The ribonuclease P protein component from Alphaproteobacteria poses a problem of mixed charge. The site joins a helix bearing acidic, basic and nonpolar side chains to loops that display arginine, so a binder must cover nonpolar surface while accommodating charges of both signs. The binder here is an antibody Fv. All structures and effects on binding are computed, not measured in a laboratory.

Target sequence: MSVRQPPVIQAPLIDRLTVRHQFLHVAQGRKASGRFVLLQANHPADVSGQSRSRIRFGLTASKKVGNAVTRNRARRRLRAAMLSLLPLHGRPGMDYVAVARTASVTADWTALLDELTALFLRLSSKSAHPTEPSPNAQA

Starting design: VH: QVQLVQSGAEVKKPGASVKVSCKASGYDFLLYSMEWVRQAPRQGLEWMGEIFYIRGSIRLNQKFKDRVTMTRDTSTSTVYMELSSLRSEDTAVYYCARSDLSIPFEYWGQGTLVTVSS VL: DIVMTQTPLSLSVTPGQPASISCRSSQSLDESGGVIYLYWYLHKPGQPPQLLIYEASKRFSGVPDRFSGSGSGTDFTLKISRVEAEDVGVYYCMQALDTTLTFGGGTKVEIK

Predicted structure:
């Protein structure tokens, strides 16, 4: 008899940011901009009791995105996208904020997910904004 | 070094189709999007559409949605743009260009002249 | 679509003199997070277009410091402090705020 029960795969614990100071702190960290969304990341400030194994995220949608109905739609779409991608691409102990743009509301779902994936990969590299040194590479 | 090499010039009759290729090298093909931009004689630049990073979602300028097909072959790092039902107004130089998330059209191919005449 | 309007349509400049090109958008290009989605490109004769300025005011790698961009909201300016012969071509502004990317009509710069 080798195993009494199968291995349990545990999803990372994912919490929300809800306090303005948490959002301001994340905004001072690293960022990567896309067509539909801006992704920000930072280590938590010295926070009360927050586990280093947890991932937290926030969502913002300014009035530039649209009226309240439009902003809520943007948040709902980004929430679903972030919840699906953080288990795969989020770093334990990190805080993330997804900032909606006007295009967040209408972006094709697959394109939105792939942009967020690219943004997570960019933030996990040592250089969040790589610059190509060859401005005039004629092929 | 980033390079985008396009297929050669083409002459087509009205009603035909044209397929332009753009072979990319010098970077991780899946991590950048590829755009198509054209310029008719004595006209400005016009964005036609793009193939997005990762899974290659297609986004098209509404003007072209019914006539343009964009595809890619990840095994050869090549992007294709096919324009159907050609008209004389489609005479233009067609460019592919790579975009890096927040920096659109960083690097451009050499251009492909497509001439539509009867 | 966001309409981009450039003025003037053409400039004829004595070498060493400054040049200024204006671009107006039909809506604000500022977004959350402080990003301005306005870009400038140069299309030299016989070459593909090249990126000069991104996010309204940031010079792309390798672009000489005689090129500068400024502006926010709907009004933007590209300045060349001292025009050189290699600066001849058509200059385009472009916006990437929304789903359809659009260019201005272009400003042709020539040496007289």
């Amino acid at each position: 008899m080798s195993v009494r029960q199968p291995p349990v795969i545990q999803a990372p614990l994912i919490d929300r940011l809800t306090v303005r100071h948490q959002f301001l702190h994340v905004a001072q960290g690293r960022k990567a901009s896309g067509r539909f969304v801006l992704l920000q990341a930072n280590h938590p400030a010295d926070v009360s009791g927050q586990s280093r194994s947890r991932i937290r995220f926030g969502l913002t949608a300014s009035k530039k995105v649209g009226n309240a109905v439009t902003r809520n739609r943007a948040r709902r779409r980004l929430r679903a996208a972030m919840l699906s991608l953080l288990p795969l691409h989020g770093r334990p102990g990190m805080d993330y904020v997804a900032v909606a743009r006007t295009a967040s509301v209408t972006a094709d779902w697959t394109a939105l997910l792939d942009e967020l994936t690219a943004l997570f990969l960019r933030l996990s590299s040592k250089s969040a904004h790589p610059t190509e040194p060859s401005p005039n590479a004629q092929a | 070094q980033v390079q985008l090499v396009q297929s050669g010039a083409e002459v087509k009759k009205p009603g035909a189709s044209v397929k332009v290729s753009c072979k990319a090298s010098g970077y991780d093909f899946l991590l950048y999007s590829m755009e198509w931009v054209r310029q008719a004689p004595r006209q400005g630049l016009e964005w036609m559409g793009e193939i997005f990073y990762i899974r290659g979602s297609i986004r098209l300028n509404q003007k072209f949605k019914d006539r343009v097909t964009m595809t890619r072959d990840t095994s050869t790092s090549t992007v294709y743009m096919e324009l159907s039902s050609l008209r004389s107004e489609d005479t233009a130089v067609y460019y592919c260009a790579r975009s890096d998330l927040s920096i659109p059209f960083e690097y451009w191919g050499q251009g492909t002249l497509v001439t539509v005449s009867s | 679509d966001i309409v981009m309007t450039q003025t003037p349509l053409s400039l004829s400049v004595t070498p060493g003199q400054p040049a200024s090109i204006s671009c107006r958008s039909s809506q604000s290009l500022d977004e959350s997070g402080g990003v301005i989605y306005l870009y400038w490109y140069l299309h030299k004769p016989g070459q593909p277009p090249q990126l000069l300025i991104y996010e309204a005011s940031k010079r792309f790698s390798g672009v000489p410091d005689r090129f500068s961009g400024s502006g926010s909201g709907t009004d933007f300016t590209l300045k060349i402090s001292r025009v050189e012969a290699e600066d001849v071509g058509v200059y385009y502004c472009m916006q990437a705020l929304d789903t359809t990317l659009t260019f201005g009509g272009g400003t042709k710069v020539e040496i007289k």

H: and L: mark the binder's heavy and light chains, each numbered sequentially, and residues without a prefix belong to the target. At the start, CDR-H2 lies along the helix around D114 and E115, CDR-H3 reaches L119 and R122, and the light chain gathers around R101. H:E35 and H:E50 form salt bridges with R35.

The H:S33Y variant, changed in CDR-H1, underperforms the starting baseline in predicted binding. Serine has no consistent contact, whereas tyrosine rests against R35 and hydrogen-bonds to E115. However, the binder shifts, and H:F52 trades R35, F36 and A111 for D114 and A118. The added ring may crowd this part of the interface, and serine stays.

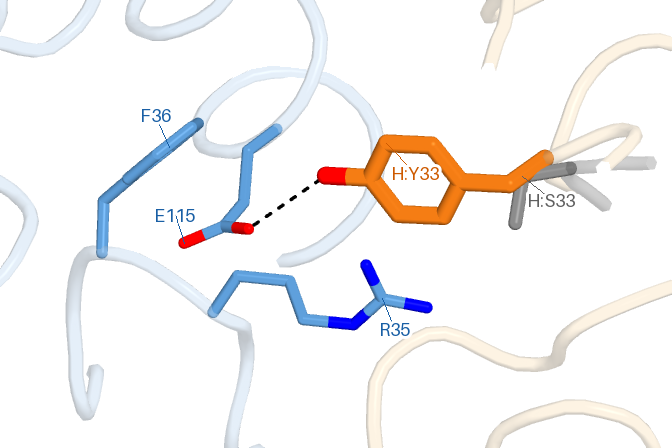
H:S33Y is shown with the old side chain in gray, the new one in orange, and target residues R35, F36 and E115 in blue. Only one of the repeated predictions is pictured each time, with dashes for its possible hydrogen bonds; the text goes by what most predictions agree on, which may be fewer bonds.

H:Y53P is tried in CDR-H2, and modelled binding drops sharply. Tyrosine lies across D114, E115 and A118 and hydrogen-bonds to E115. The proline variant cannot be placed reliably, so its contacts are unknown. Losing the ring and constraining the backbone are both plausible costs, and the change is discarded.

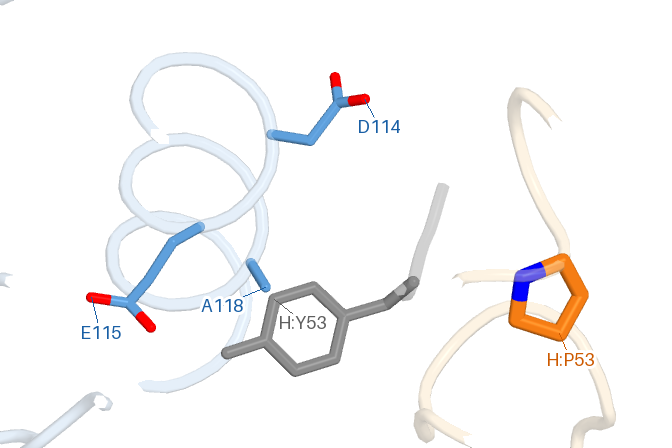
H:Y53P is overlaid on the earlier design's pose, beside D114, E115 and A118.

With H:F52G, also in CDR-H2, predicted affinity rises. Phenylalanine touches R35, F36, A111 and E115, while glycine only grazes D114. The binder resettles, and the backbones of H:Y53 and H:I54 gain hydrogen bonds to D114, although H:Y53 loses its bond to E115. The bulky ring probably kept the loop from seating around this carboxylate. This variant becomes the baseline.

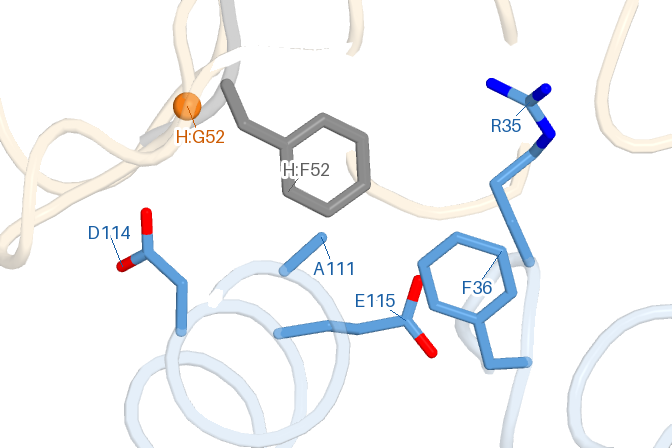
H:F52G is shown with R35, F36, A111, D114 and E115.

The L:L97R variant, changed in CDR-L3, outperforms the baseline in computed binding and replaces it. Leucine leans on T102. Arginine keeps that contact and, as the pose adjusts, adds hydrogen bonds to T102 and the backbone of K64. A polar side chain seems to suit this polar patch better than a hydrocarbon does.

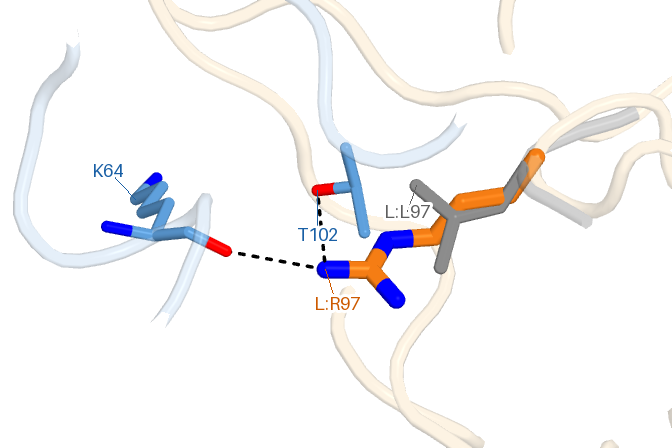
L:L97R appears beside K64 and T102.

When H:L101G is tried in CDR-H3, modelled binding drops steeply. Leucine sits against L119 and R122. Glycine instead makes a main-chain hydrogen bond with R35, the binder moves, and hydrogen bonds to S33, G34 and R101 are lost elsewhere. The leucine, which is retained, likely acts as a hydrophobic anchor that also positions neighbouring loops.

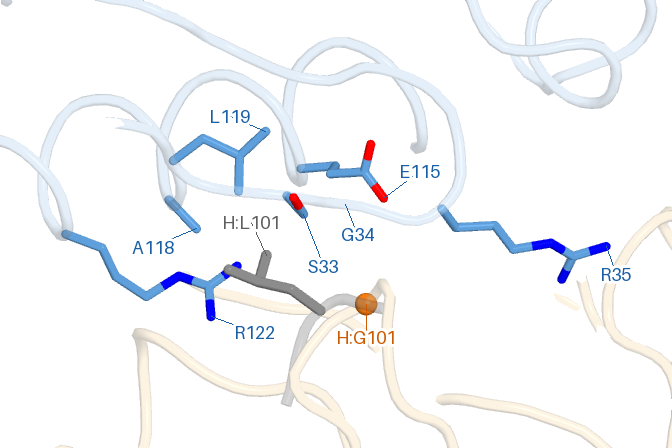
H:L101G is drawn with target residues including S33, R35, L119 and R122.

With H:Y53H, predicted affinity falls a long way. Histidine still meets D114 and A118, but lacks tyrosine's contact with E115 and its backbone hydrogen bond to D114. A smaller, more polar ring apparently fits this stretch of helix poorly, so tyrosine remains.

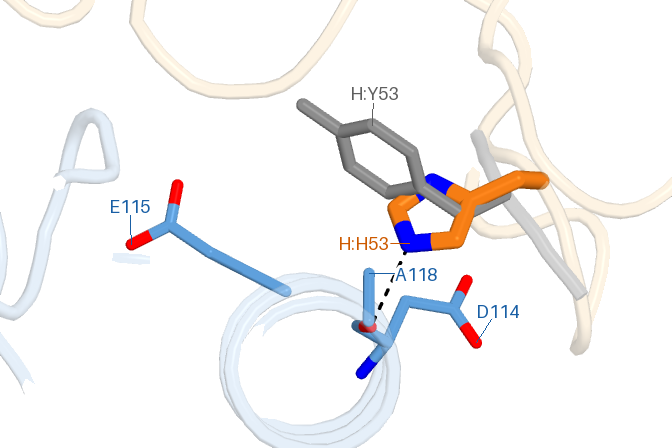
H:Y53H is shown against D114, E115 and A118.

The H:R55L variant, changed in CDR-H2, is predicted to bind better than the baseline and is carried forward. Both side chains lie against L113 and D114, and the backbone bond to D114 persists. Arginine's hydrogen bond to T117 disappears, as do backbone bonds from L:A96 and L:D98 to R35. The contacts alone do not explain the gain, though leucine may be cheaper to bury beside L113 than a charged group.

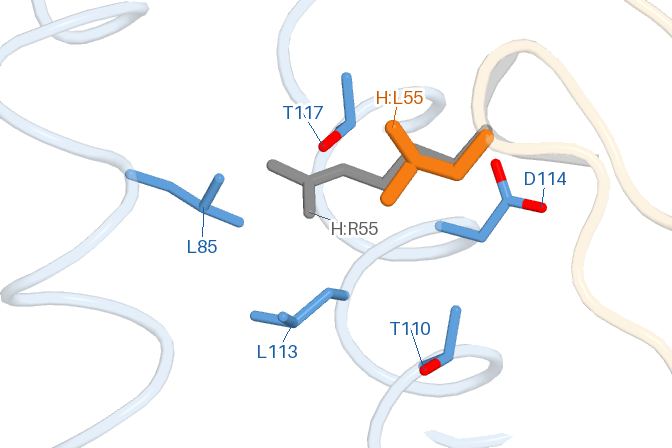
H:R55L appears with L85, T110, L113, D114 and T117.

H:I103V is tried in CDR-H3, and modelled binding holds steady. Isoleucine only brushes T131, E132 and P133 near the target's C-terminus, and the shorter valine has no lasting contact. Those glancing interactions seem to contribute little, and the baseline stands.

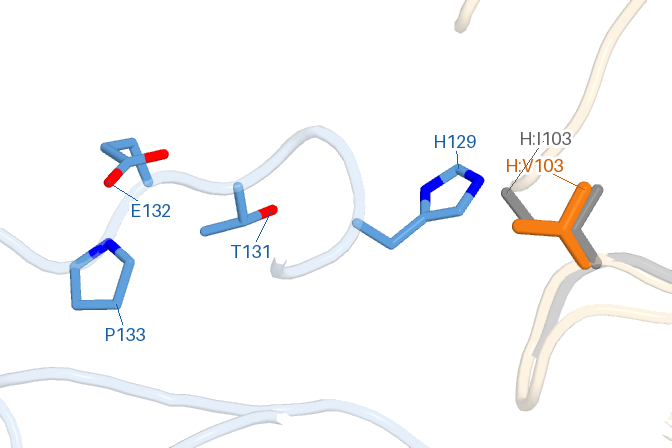
H:I103V is shown with H129, T131, E132 and P133.

With H:R59M in CDR-H2, expected affinity stays about where it was. Methionine preserves the contacts with F36 and A111 while removing a positive charge near R35, and the backbones of L:D98 and L:T99 gain hydrogen bonds to R35. The apparent repulsion may therefore be mild or offset by something else. Arginine is kept.

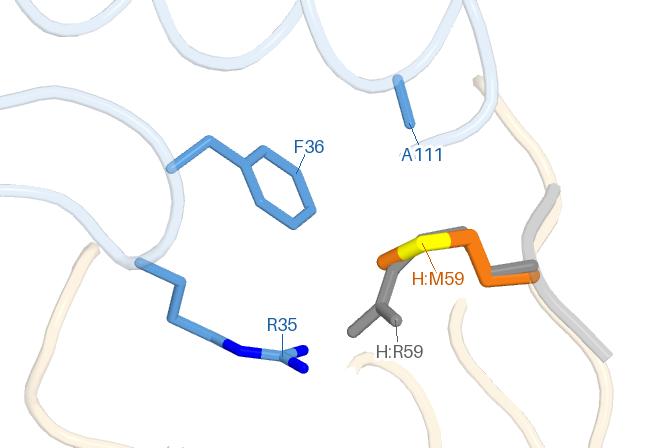
H:R59M is drawn beside R35, F36 and A111.

The L:Y37F variant, changed in CDR-L1, outperforms the baseline in predicted binding and is adopted. Removing the hydroxyl sacrifices hydrogen bonds to R101 and the backbone of G34, but the ring stays against R101. Meanwhile H:S102 gains a hydrogen bond to S33, and L:A96 and L:D98 recover their backbone bonds to R35. Phenylalanine may let the surrounding polar groups pair more favorably.

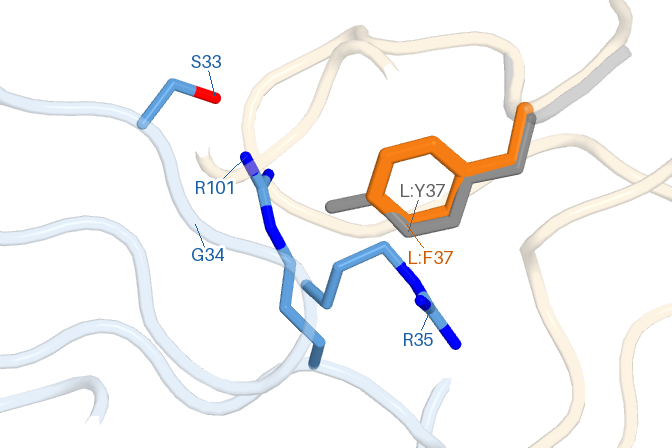
L:Y37F is shown with S33, G34, R35 and R101.

Trying L:E55L in CDR-L2 leaves modelled binding essentially level. Neither glutamate nor leucine engages the target consistently, which probably explains why losing the charge matters so little. The change is not kept.

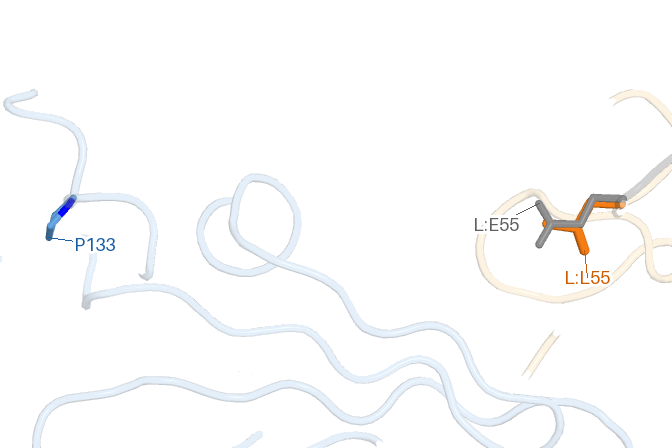
L:E55L appears with P133.

With L:R97S, predicted affinity is about the same, and arginine stays. Serine gives up the hydrogen bonds to K64 and T102 and merely skims T102 and A103, while L:F37 picks up contact with R35. Arginine's bonds thus look dispensable in this baseline, and its earlier advantage may owe more to the removal of leucine.

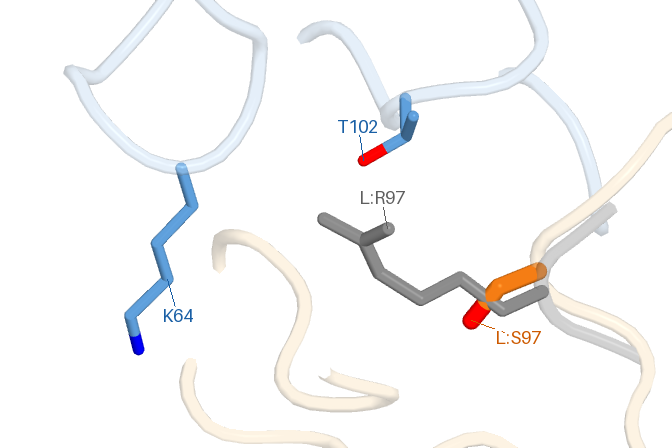
L:R97S is drawn beside K64 and T102.

The H:Y107H variant, changed in CDR-H3, parallels the baseline in computed binding. Neither ring holds a persistent contact with the target, so the position seems peripheral to the interface. Tyrosine is retained.

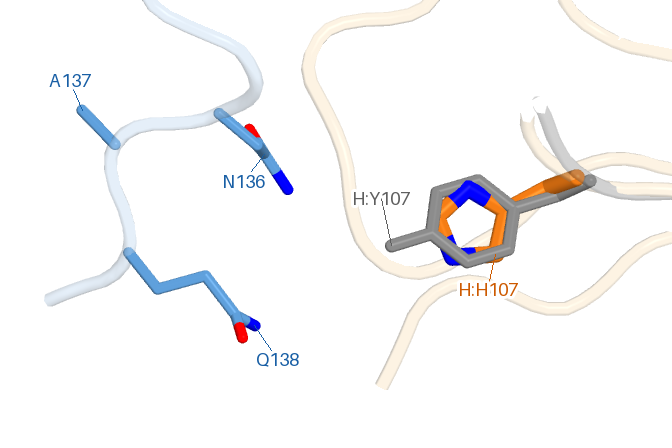
H:Y107H is shown with N136, A137 and Q138.

H:Y53T is tried, and modelled binding drops, so it is set aside. Threonine scarcely reaches D114, losing the backbone bond there and the contacts with E115 and A118. H:I54 now meets T117 and A118, and H:E50 forms a salt bridge with R35. That compensation may explain why threonine costs less than histidine or proline, although each is judged against a different baseline.

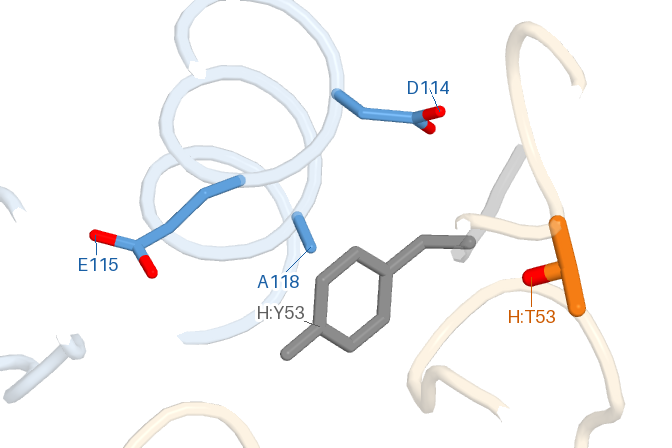
H:Y53T appears against D114, E115 and A118.

With H:S57D in CDR-H2, predicted affinity falls sharply. Serine nestles against T110, A111 and D114, bonding to D114 through both backbone and hydroxyl. Aspartate keeps the backbone bond and adds one to T110, but loses the side-chain bond to D114 and brings negative charge near D108. Replacing a donor with a carboxylate in acidic surroundings is the likely penalty, and serine stays.

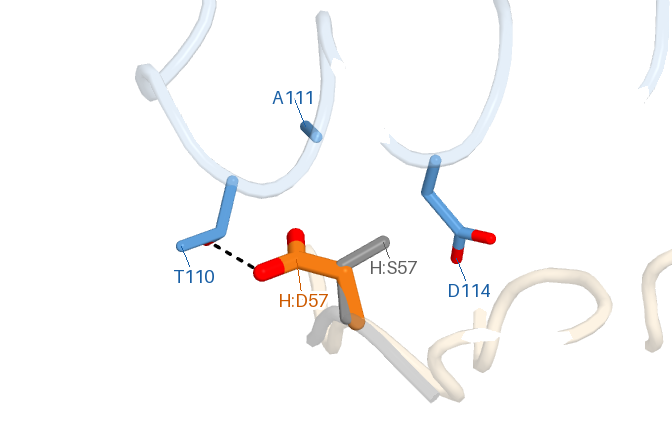
H:S57D is shown with T110, A111 and D114.

The L:Y54E variant, changed in the framework, roughly matches the baseline in predicted binding and is not adopted. Neither residue has a stable target contact. Elsewhere H:E50 gains a salt bridge to R35 while L:D98 loses its backbone bond to it, effects that may cancel.

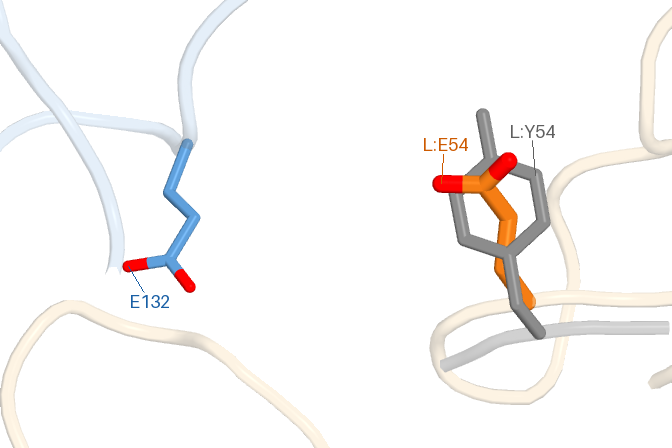
L:Y54E is drawn with E132.

The best design overall combines H:F52G, H:R55L, L:Y37F and L:L97R. It is predicted to bind far better than the start, and its interface is modelled with confidence.

Final sequence: VH: QVQLVQSGAEVKKPGASVKVSCKASGYDFLLYSMEWVRQAPRQGLEWMGEIGYILGSIRLNQKFKDRVTMTRDTSTSTVYMELSSLRSEDTAVYYCARSDLSIPFEYWGQGTLVTVSS VL: DIVMTQTPLSLSVTPGQPASISCRSSQSLDESGGVIFLYWYLHKPGQPPQLLIYEASKRFSGVPDRFSGSGSGTDFTLKISRVEAEDVGVYYCMQARDTTLTFGGGTKVEIK

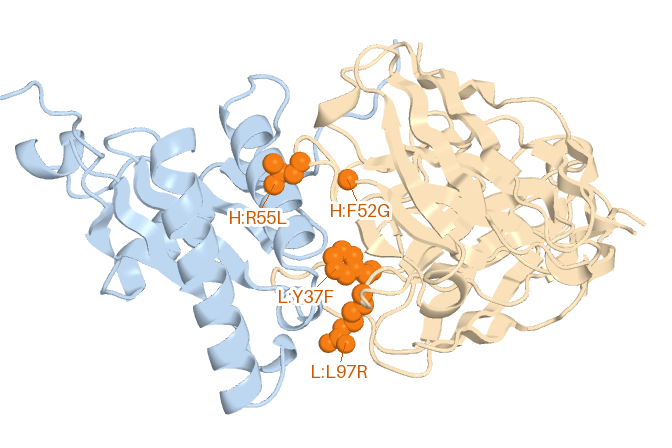
The whole final complex shows the target in pale blue and the binder in pale orange, with side chains that differ from the start as orange spheres.

The predictions favor a CDR-H2 that wraps D114 in backbone hydrogen bonds from H:Y53 through H:S57. That arrangement does best with glycine rather than phenylalanine at H:52, tyrosine across the helix at H:53, leucine beside L113 at H:55 and a small hydrogen-bond donor at H:57. They also favor a hydrophobic anchor at H:101 against L119 and R122, phenylalanine at L:37 against R101, and a polar residue at L:97 near T102. The changes tried at H:59, H:103, H:107, L:54 and L:55 make little predicted difference. The things to avoid are a bulky ring at H:33, smaller replacements for H:Y53, loss of the H:L101 side chain, and negative charge at H:57 facing D108 and D114.